# Fitting a nanobody to the sulfur carrier protein ThiS

The starting design is a 118-residue nanobody that lies side-on against ThiS, a sulfur carrier protein from Alphaproteobacteria, using its framework as well as its CDR2 and CDR3 loops. All structures and binding changes here are computed predictions, not lab measurements.

Target sequence: MTVAPISREPAIDPEGIEVYVNAEPARLRPGSLADVLGQLGYGGAKVATALNGEFVPERSRATSPISPGDRIEILSARQGG

Starting nanobody: EVQLVESGGGLVQPGRSLTLSCAASGFTLSIYDVGWYRQAPGKQRELVAAIVDEEPAFADSVKGRFTISRDNAKNSIYLQMNSLRPEDTALYYCAAWKEVDDKLKSYWGQGTQVTVSS

Backbone model:
Amino acid sequence: MTVAPISREPAIDPEGIEVYVNAEPARLRPGSLADVLGQLGYGGAKVATALNGEFVPERSRATSPISPGDRIEILSARQGG
Amino acid sequence: EVQLVESGGGLVQPGRSLTLSCAASGFTLSIYDVGWYRQAPGKQRELVAAIVDEEPAFADSVKGRFTISRDNAKNSIYLQMNSLRPEDTALYYCAAWKEVDDKLKSYWGQGTQVTVSS
């Protein structure tokens, strides 16, 4: 199941950046990894995250800026687990 | 000396199972968050499974097929891989990380090869 929402609202943020979320392209407002998770609907969720192949702990997400072309991996609990 | 050493890789047929092990020496793994990455030739590495704050988490591509566990008495973590597919072929690394003074301290293994092929 793919859970990477992609914004198709160009009028919301003309400064939007293109990134990859779980290997799928997404256009998001610029910000930190924490801001990006909120945009994607993961605010408050228990997930593990990596940025460009490097683990980012929850406490570091707000100080991890996202740039165009970045790869974001969001891992969640095993379904039905 | 601080090391993470993976083992258990090999050549297996599609649909079969394999267990990877990762043993830590020189530090106590139980106080670290842990995980498994993989990297296929020509592809970027990806985090496939982790235990963060004692909660296991998985990439969508392996959910329901892989499980991760920790044995603190053996200072080790494991990746159980079931229903293997050719797409799972990769070099698998274990990693451990912990925040210290707002910096991420991390250790990586050198990897163990898993090849899924007829």

Residues are numbered sequentially along each chain, without an antibody numbering scheme.

In the framework, Y37 and R45 hydrogen bond to the target's backbone at G53, R45 also pairs with target E54, and L47 rests on target A50 and L75. From CDR2, A57 and F58 run along target residues L75 to R78, while V52 touches target F55. CDR3 meets that same phenylalanine with W97 and L104, and its E99 and D102 form salt bridges with target R59.

Each trial makes one mutation in the incumbent, the best design so far, and is judged against it.

## CDR3 on the target's F55 to S60 stretch

What would you expect E99Y to do to binding? Weaken it, according to the prediction. The tyrosine still lies against target P57 and R59 and hydrogen bonds to target S60, but cannot form the glutamate's salt bridge with R59. Elsewhere, binder Q44 loses its hydrogen bond to target R71, and binder L104 comes off target F55. The bulky ring may be unsettling its surroundings, though this trial cannot separate size from charge.

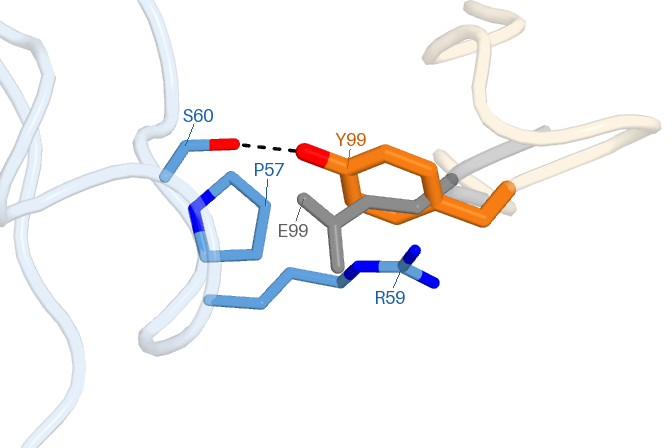
E99Y beside target P57, R59 and S60, with the old side chain in gray, the new one in orange and target residues in blue. Only one of the repeated predictions is pictured each time, with dashes for its possible hydrogen bonds; the text counts only contacts that most of the models share.

Is W97F better than the incumbent, worse, or the same? It is predicted to be worse. The smaller ring still meets target F55, but binder Y37 loses its hydrogen bond and packing with target G53. Tryptophan's broad ring may help seat the neighboring framework in a way that phenylalanine cannot.

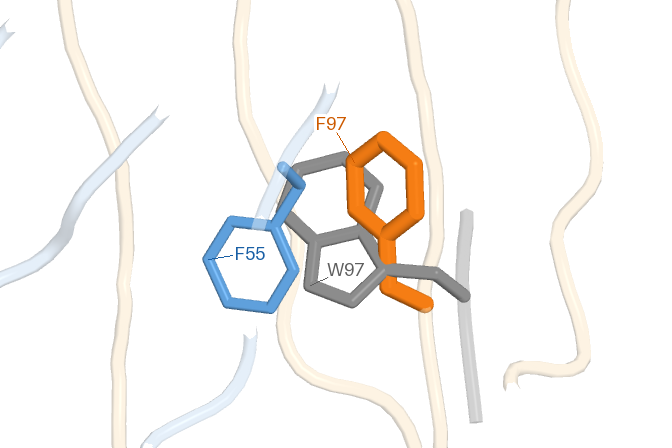
W97F shown with target F55.

## CDR2 along the target's tail

Does F58E outperform the incumbent? No, it underperforms in the model. The original phenylalanine leans on target R78 while its backbone hydrogen bonds to the backbone of target S76. Glutamate looks like a natural partner for arginine, yet it only grazes target L75, S76 and R78, and the backbone bond is gone. New contacts from binder P56 and A59 apparently do not compensate.

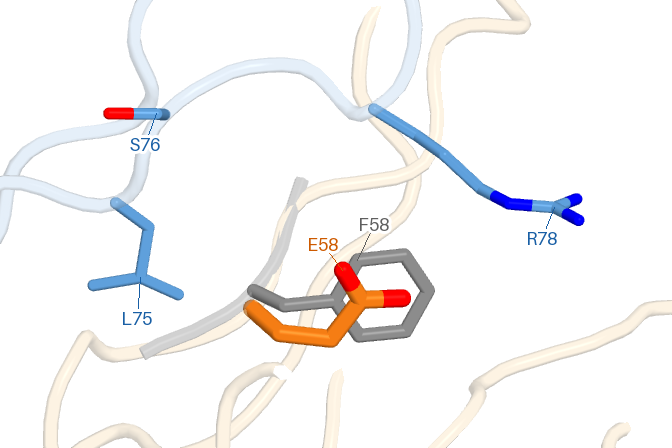
F58E shown with target L75, S76 and R78.

If we introduce F58R, does binding go down? Yes, predicted binding drops. The backbone bond to target S76 survives, but the packing against target R78 does not, plausibly because two positive side chains make poor neighbors. Polar links also disappear between binder L47 and target E73, binder K63 and target S76, and binder D102 and target R59.

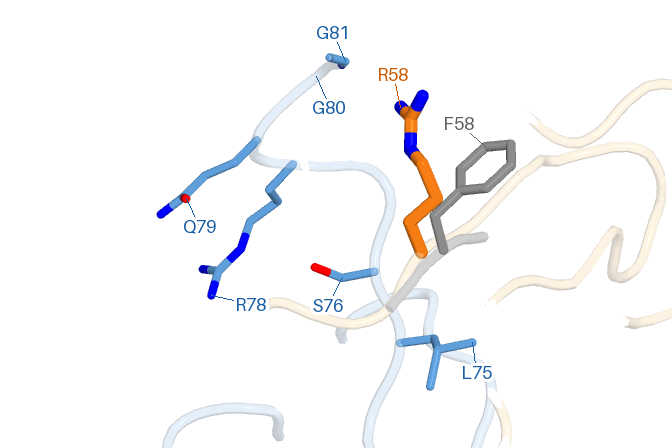
F58R beside target L75, S76 and the stretch from R78 to G81.

Does F58H disrupt association with the target? Yes, the modelled association is weaker. Histidine keeps a flat ring, but a smaller and more polar one. It merely brushes target L75 and S76, retaining neither the backbone bond nor the packing on target R78. A ring alone seems insufficient here.

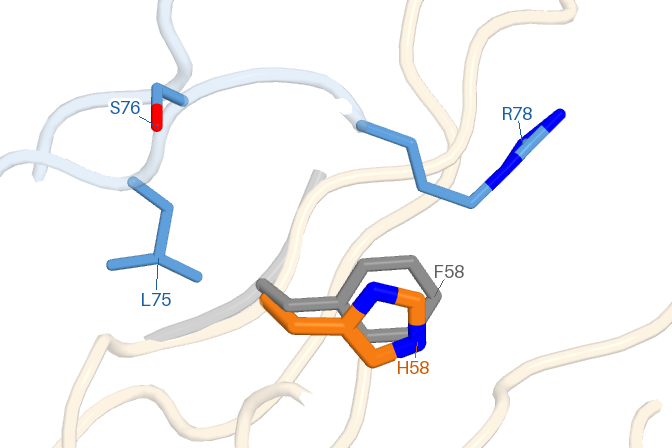
F58H with target L75, S76 and R78.

## CDR3 at target F55 and R59

Does W97L help or hurt? It hurts badly in the prediction. With leucine replacing the tryptophan that lay against target F55, the model cannot place the nanobody reliably, so there are no new contacts to interpret. Leucine is hydrophobic but much smaller, which suggests that this position needs more than an oily side chain.

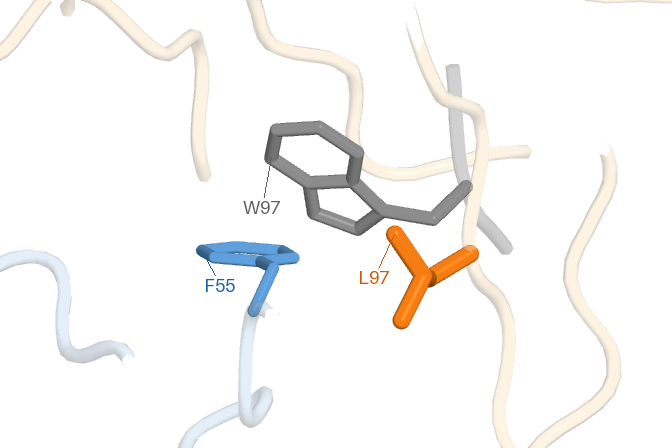
W97L shown with target F55.

What should E99D do to the strength of binding, if anything? Probably nothing: the two designs are predicted to be about equal, and the incumbent stays. The shorter acid keeps the contacts with target P57 and R59, salt bridge included, but drops the hydrogen bond to target S60. Binder E55 and K63 pick up contacts with target K46 and Q79, respectively. Either the S60 bond matters little or these gains offset it.

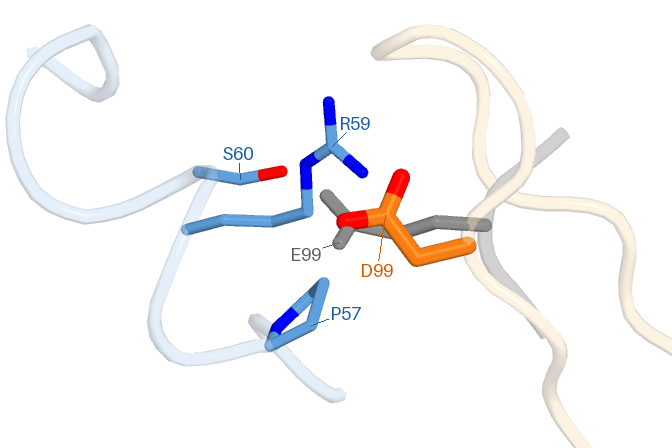
E99D beside target P57, R59 and S60.

## Across the CDR2 face

Is F58D better, worse, or the same as the incumbent? Worse, by the model's estimate. Aspartate preserves the backbone bond to target S76 and forms a salt bridge with target R78, while binder A59 gains contact with target L75. That sounds attractive, but the phenylalanine's packing against R78 is missing, as with the other replacements here. A broad nonpolar face against this arginine may be worth more than a charge pair, which must compete with water.

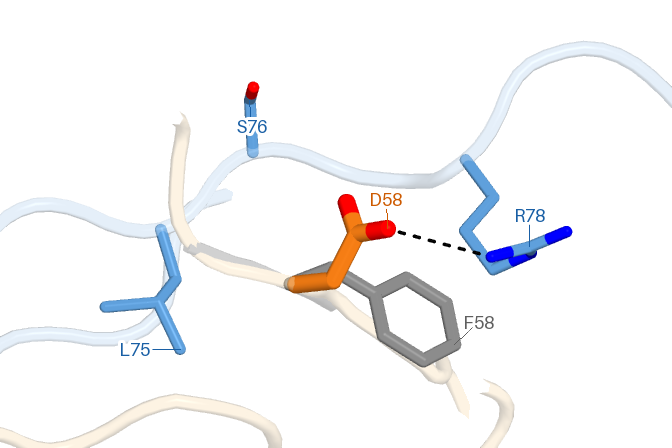
F58D with target L75, S76 and R78.

Does V52F beat the incumbent at binding? No, it is predicted to fall short. Valine touches target F55, whereas the larger phenylalanine meets target A48 instead. The ring may not fit where valine sits, so the added bulk trades away a contact with the target's central aromatic residue.

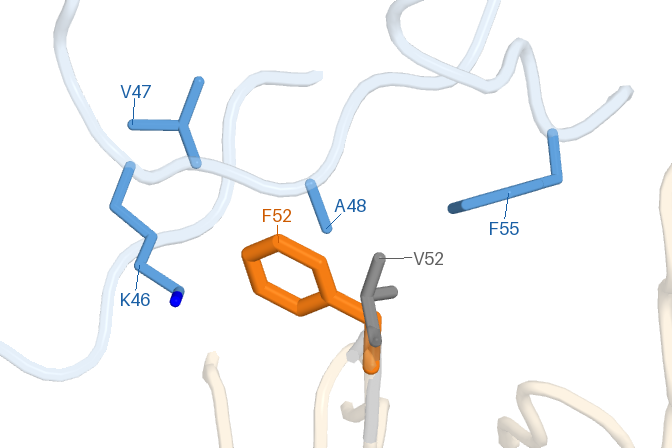
V52F among target K46, V47, A48 and F55.

Does binding fall if we make P56I? Yes, it is expected to fall. Proline and isoleucine both only skim target A77, so the direct contacts do not explain the result. Further off, binder E55 gains contact with target K46 and binder L104 leaves target F55. Proline restricts the backbone, and its contribution may be to hold CDR2 in shape.

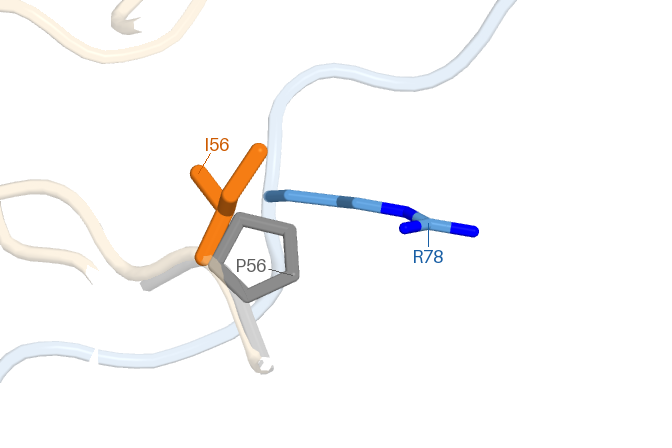
P56I shown with target R78.

## CDR3 between target E54 and S60

Does W97E disrupt the association? Yes, the prediction is far worse. The starting tryptophan covers target F55, but with glutamate no trustworthy arrangement of the complex emerges. One chemical reading is that the mutation removes a large nonpolar surface while also bringing a negative charge near target E54.

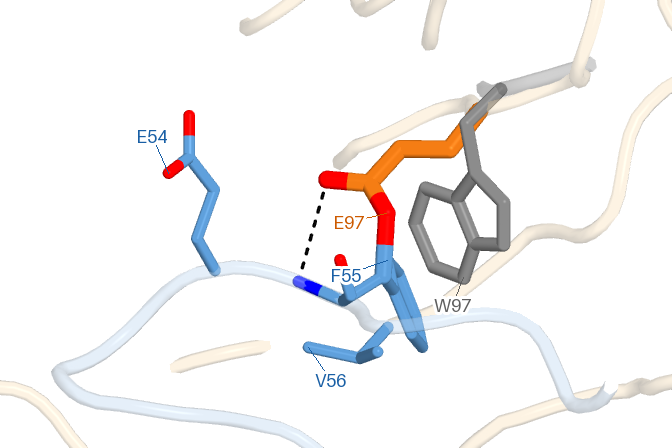
W97E with target E54, F55 and V56.

Is E99K a help or a hindrance? A hindrance to predicted binding. Lysine gives up the glutamate's packing, salt bridge and hydrogen bond, making only glancing contact with target R59 and S60. Binder D102 also loses its salt bridge to R59, and binder L104 parts from target F55. Repulsion between the lysine and the target's arginine could be displacing the loop.

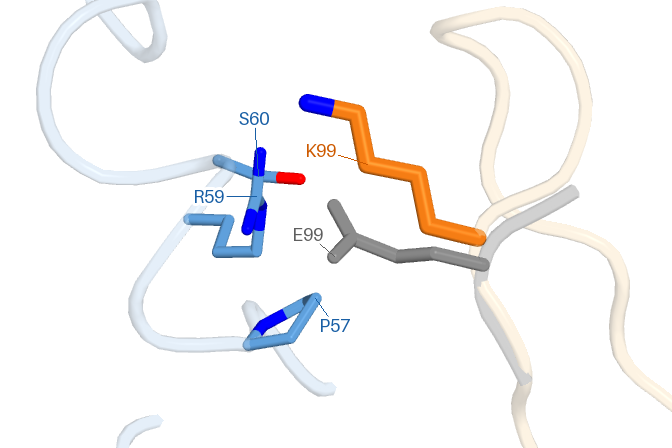
E99K beside target P57, R59 and S60.

What would you expect from W97K? Probably weaker binding, the model says. Lysine keeps contact with target F55 and adds packing and a salt bridge with target E54, while binder D33, Y37 and A50 close in on F55. However, other CDR3 contacts are lost: E99 with target P57, D102 with target R59, and L104 with target F55. Lysine's long chain and complementary charge may explain why it costs less than leucine or glutamate, without matching tryptophan.

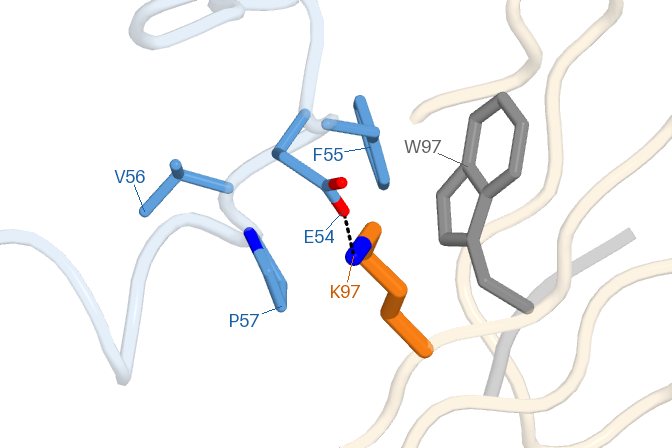
W97K with target E54, F55, V56 and P57.

Is E99L better, worse, or no different? It is predicted to be better, and becomes the new incumbent. Leucine stays against target P57 and R59 despite giving up the salt bridge and the hydrogen bond to target S60. Binder E46 also comes close to the like-charged target E73, so no new contact obviously explains the gain.

Proline's ring and the stem of arginine both offer nonpolar surface, which a medium-sized hydrophobic residue may cover without the cost of stripping water from a charge. On that reading, the acids get by through pairing with R59, tyrosine is too bulky, and lysine carries an unfavorable charge.

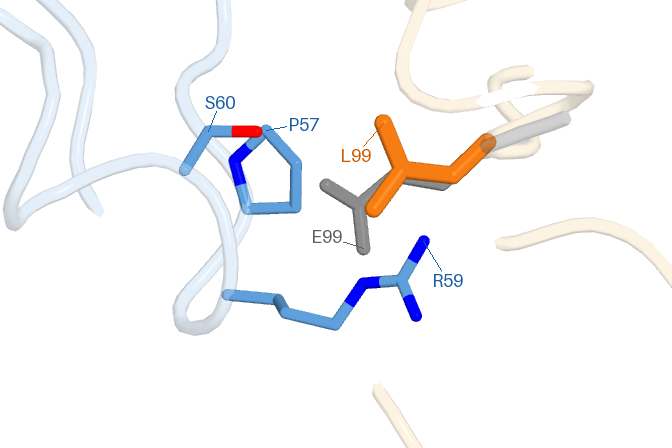
E99L beside target P57, R59 and S60.

## CDR2 near target K46 and A77

With E99L carried forward, does adding A57L outperform the incumbent? Yes, it does in the prediction, and the double mutant takes over. Alanine reaches only target L75 and S76. Leucine keeps both and extends to target V47, A48 and A77, spanning two segments of the target chain. Binder D53 also gains contact with target K46, and binder A59 with target L75. The larger side chain probably fills a mostly nonpolar patch that alanine leaves uncovered.

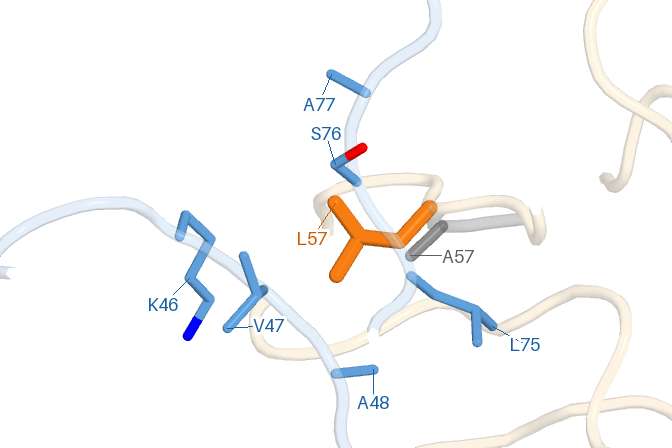
A57L among target K46, V47, A48, L75, S76 and A77.

If we add E55V to E99L/A57L, does binding go down? No, predicted binding holds about steady, and the mutation is not kept. Glutamate and valine both rest against target K46. The glutamate has no salt bridge to that lysine in the incumbent, which may be why removing its charge changes so little.

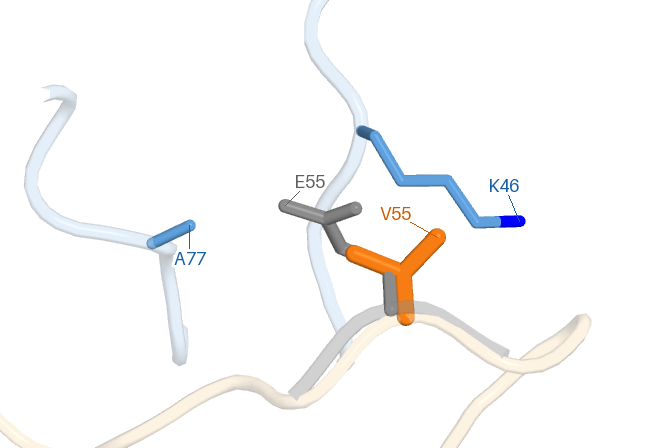
E55V shown with target K46 and A77.

## The whole interface

The best design overall is E99L/A57L. It is predicted to bind far better than the starting nanobody, and its interface is modelled with confidence.

Final nanobody: EVQLVESGGGLVQPGRSLTLSCAASGFTLSIYDVGWYRQAPGKQRELVAAIVDEEPLFADSVKGRFTISRDNAKNSIYLQMNSLRPEDTALYYCAAWKLVDDKLKSYWGQGTQVTVSS

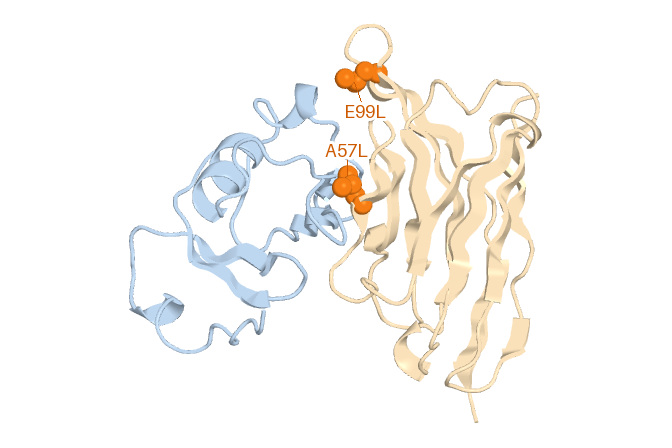
The final complex, with the target in pale blue, the binder in pale orange and the E99L/A57L side chains as orange spheres.

The predictions favor a binder that covers the nonpolar surfaces of ThiS with side chains of a suitable size. That means leucine at binder position 57, between the target's V47 to A48 and L75 to A77 segments, and leucine at position 99, against target P57 and R59. They also favor keeping the binder's large W97 and compact V52 on target F55, its F58 against target R78, and its P56 within CDR2. The framework contacts from Y37, R45 and L47 persist in the final model, as do those from CDR3's D102 and L104, though no trial tests these positions.

The changes to avoid are a smaller or charged residue at binder position 97, a polar or charged one at 58, a bulky ring at 52, and lysine or tyrosine at 99. A charged residue on this target does not necessarily call for an opposite charge on the binder: at target R59 and R78 alike, the predictions prefer a well-fitted nonpolar side chain at binder positions 99 and 58 to a salt bridge.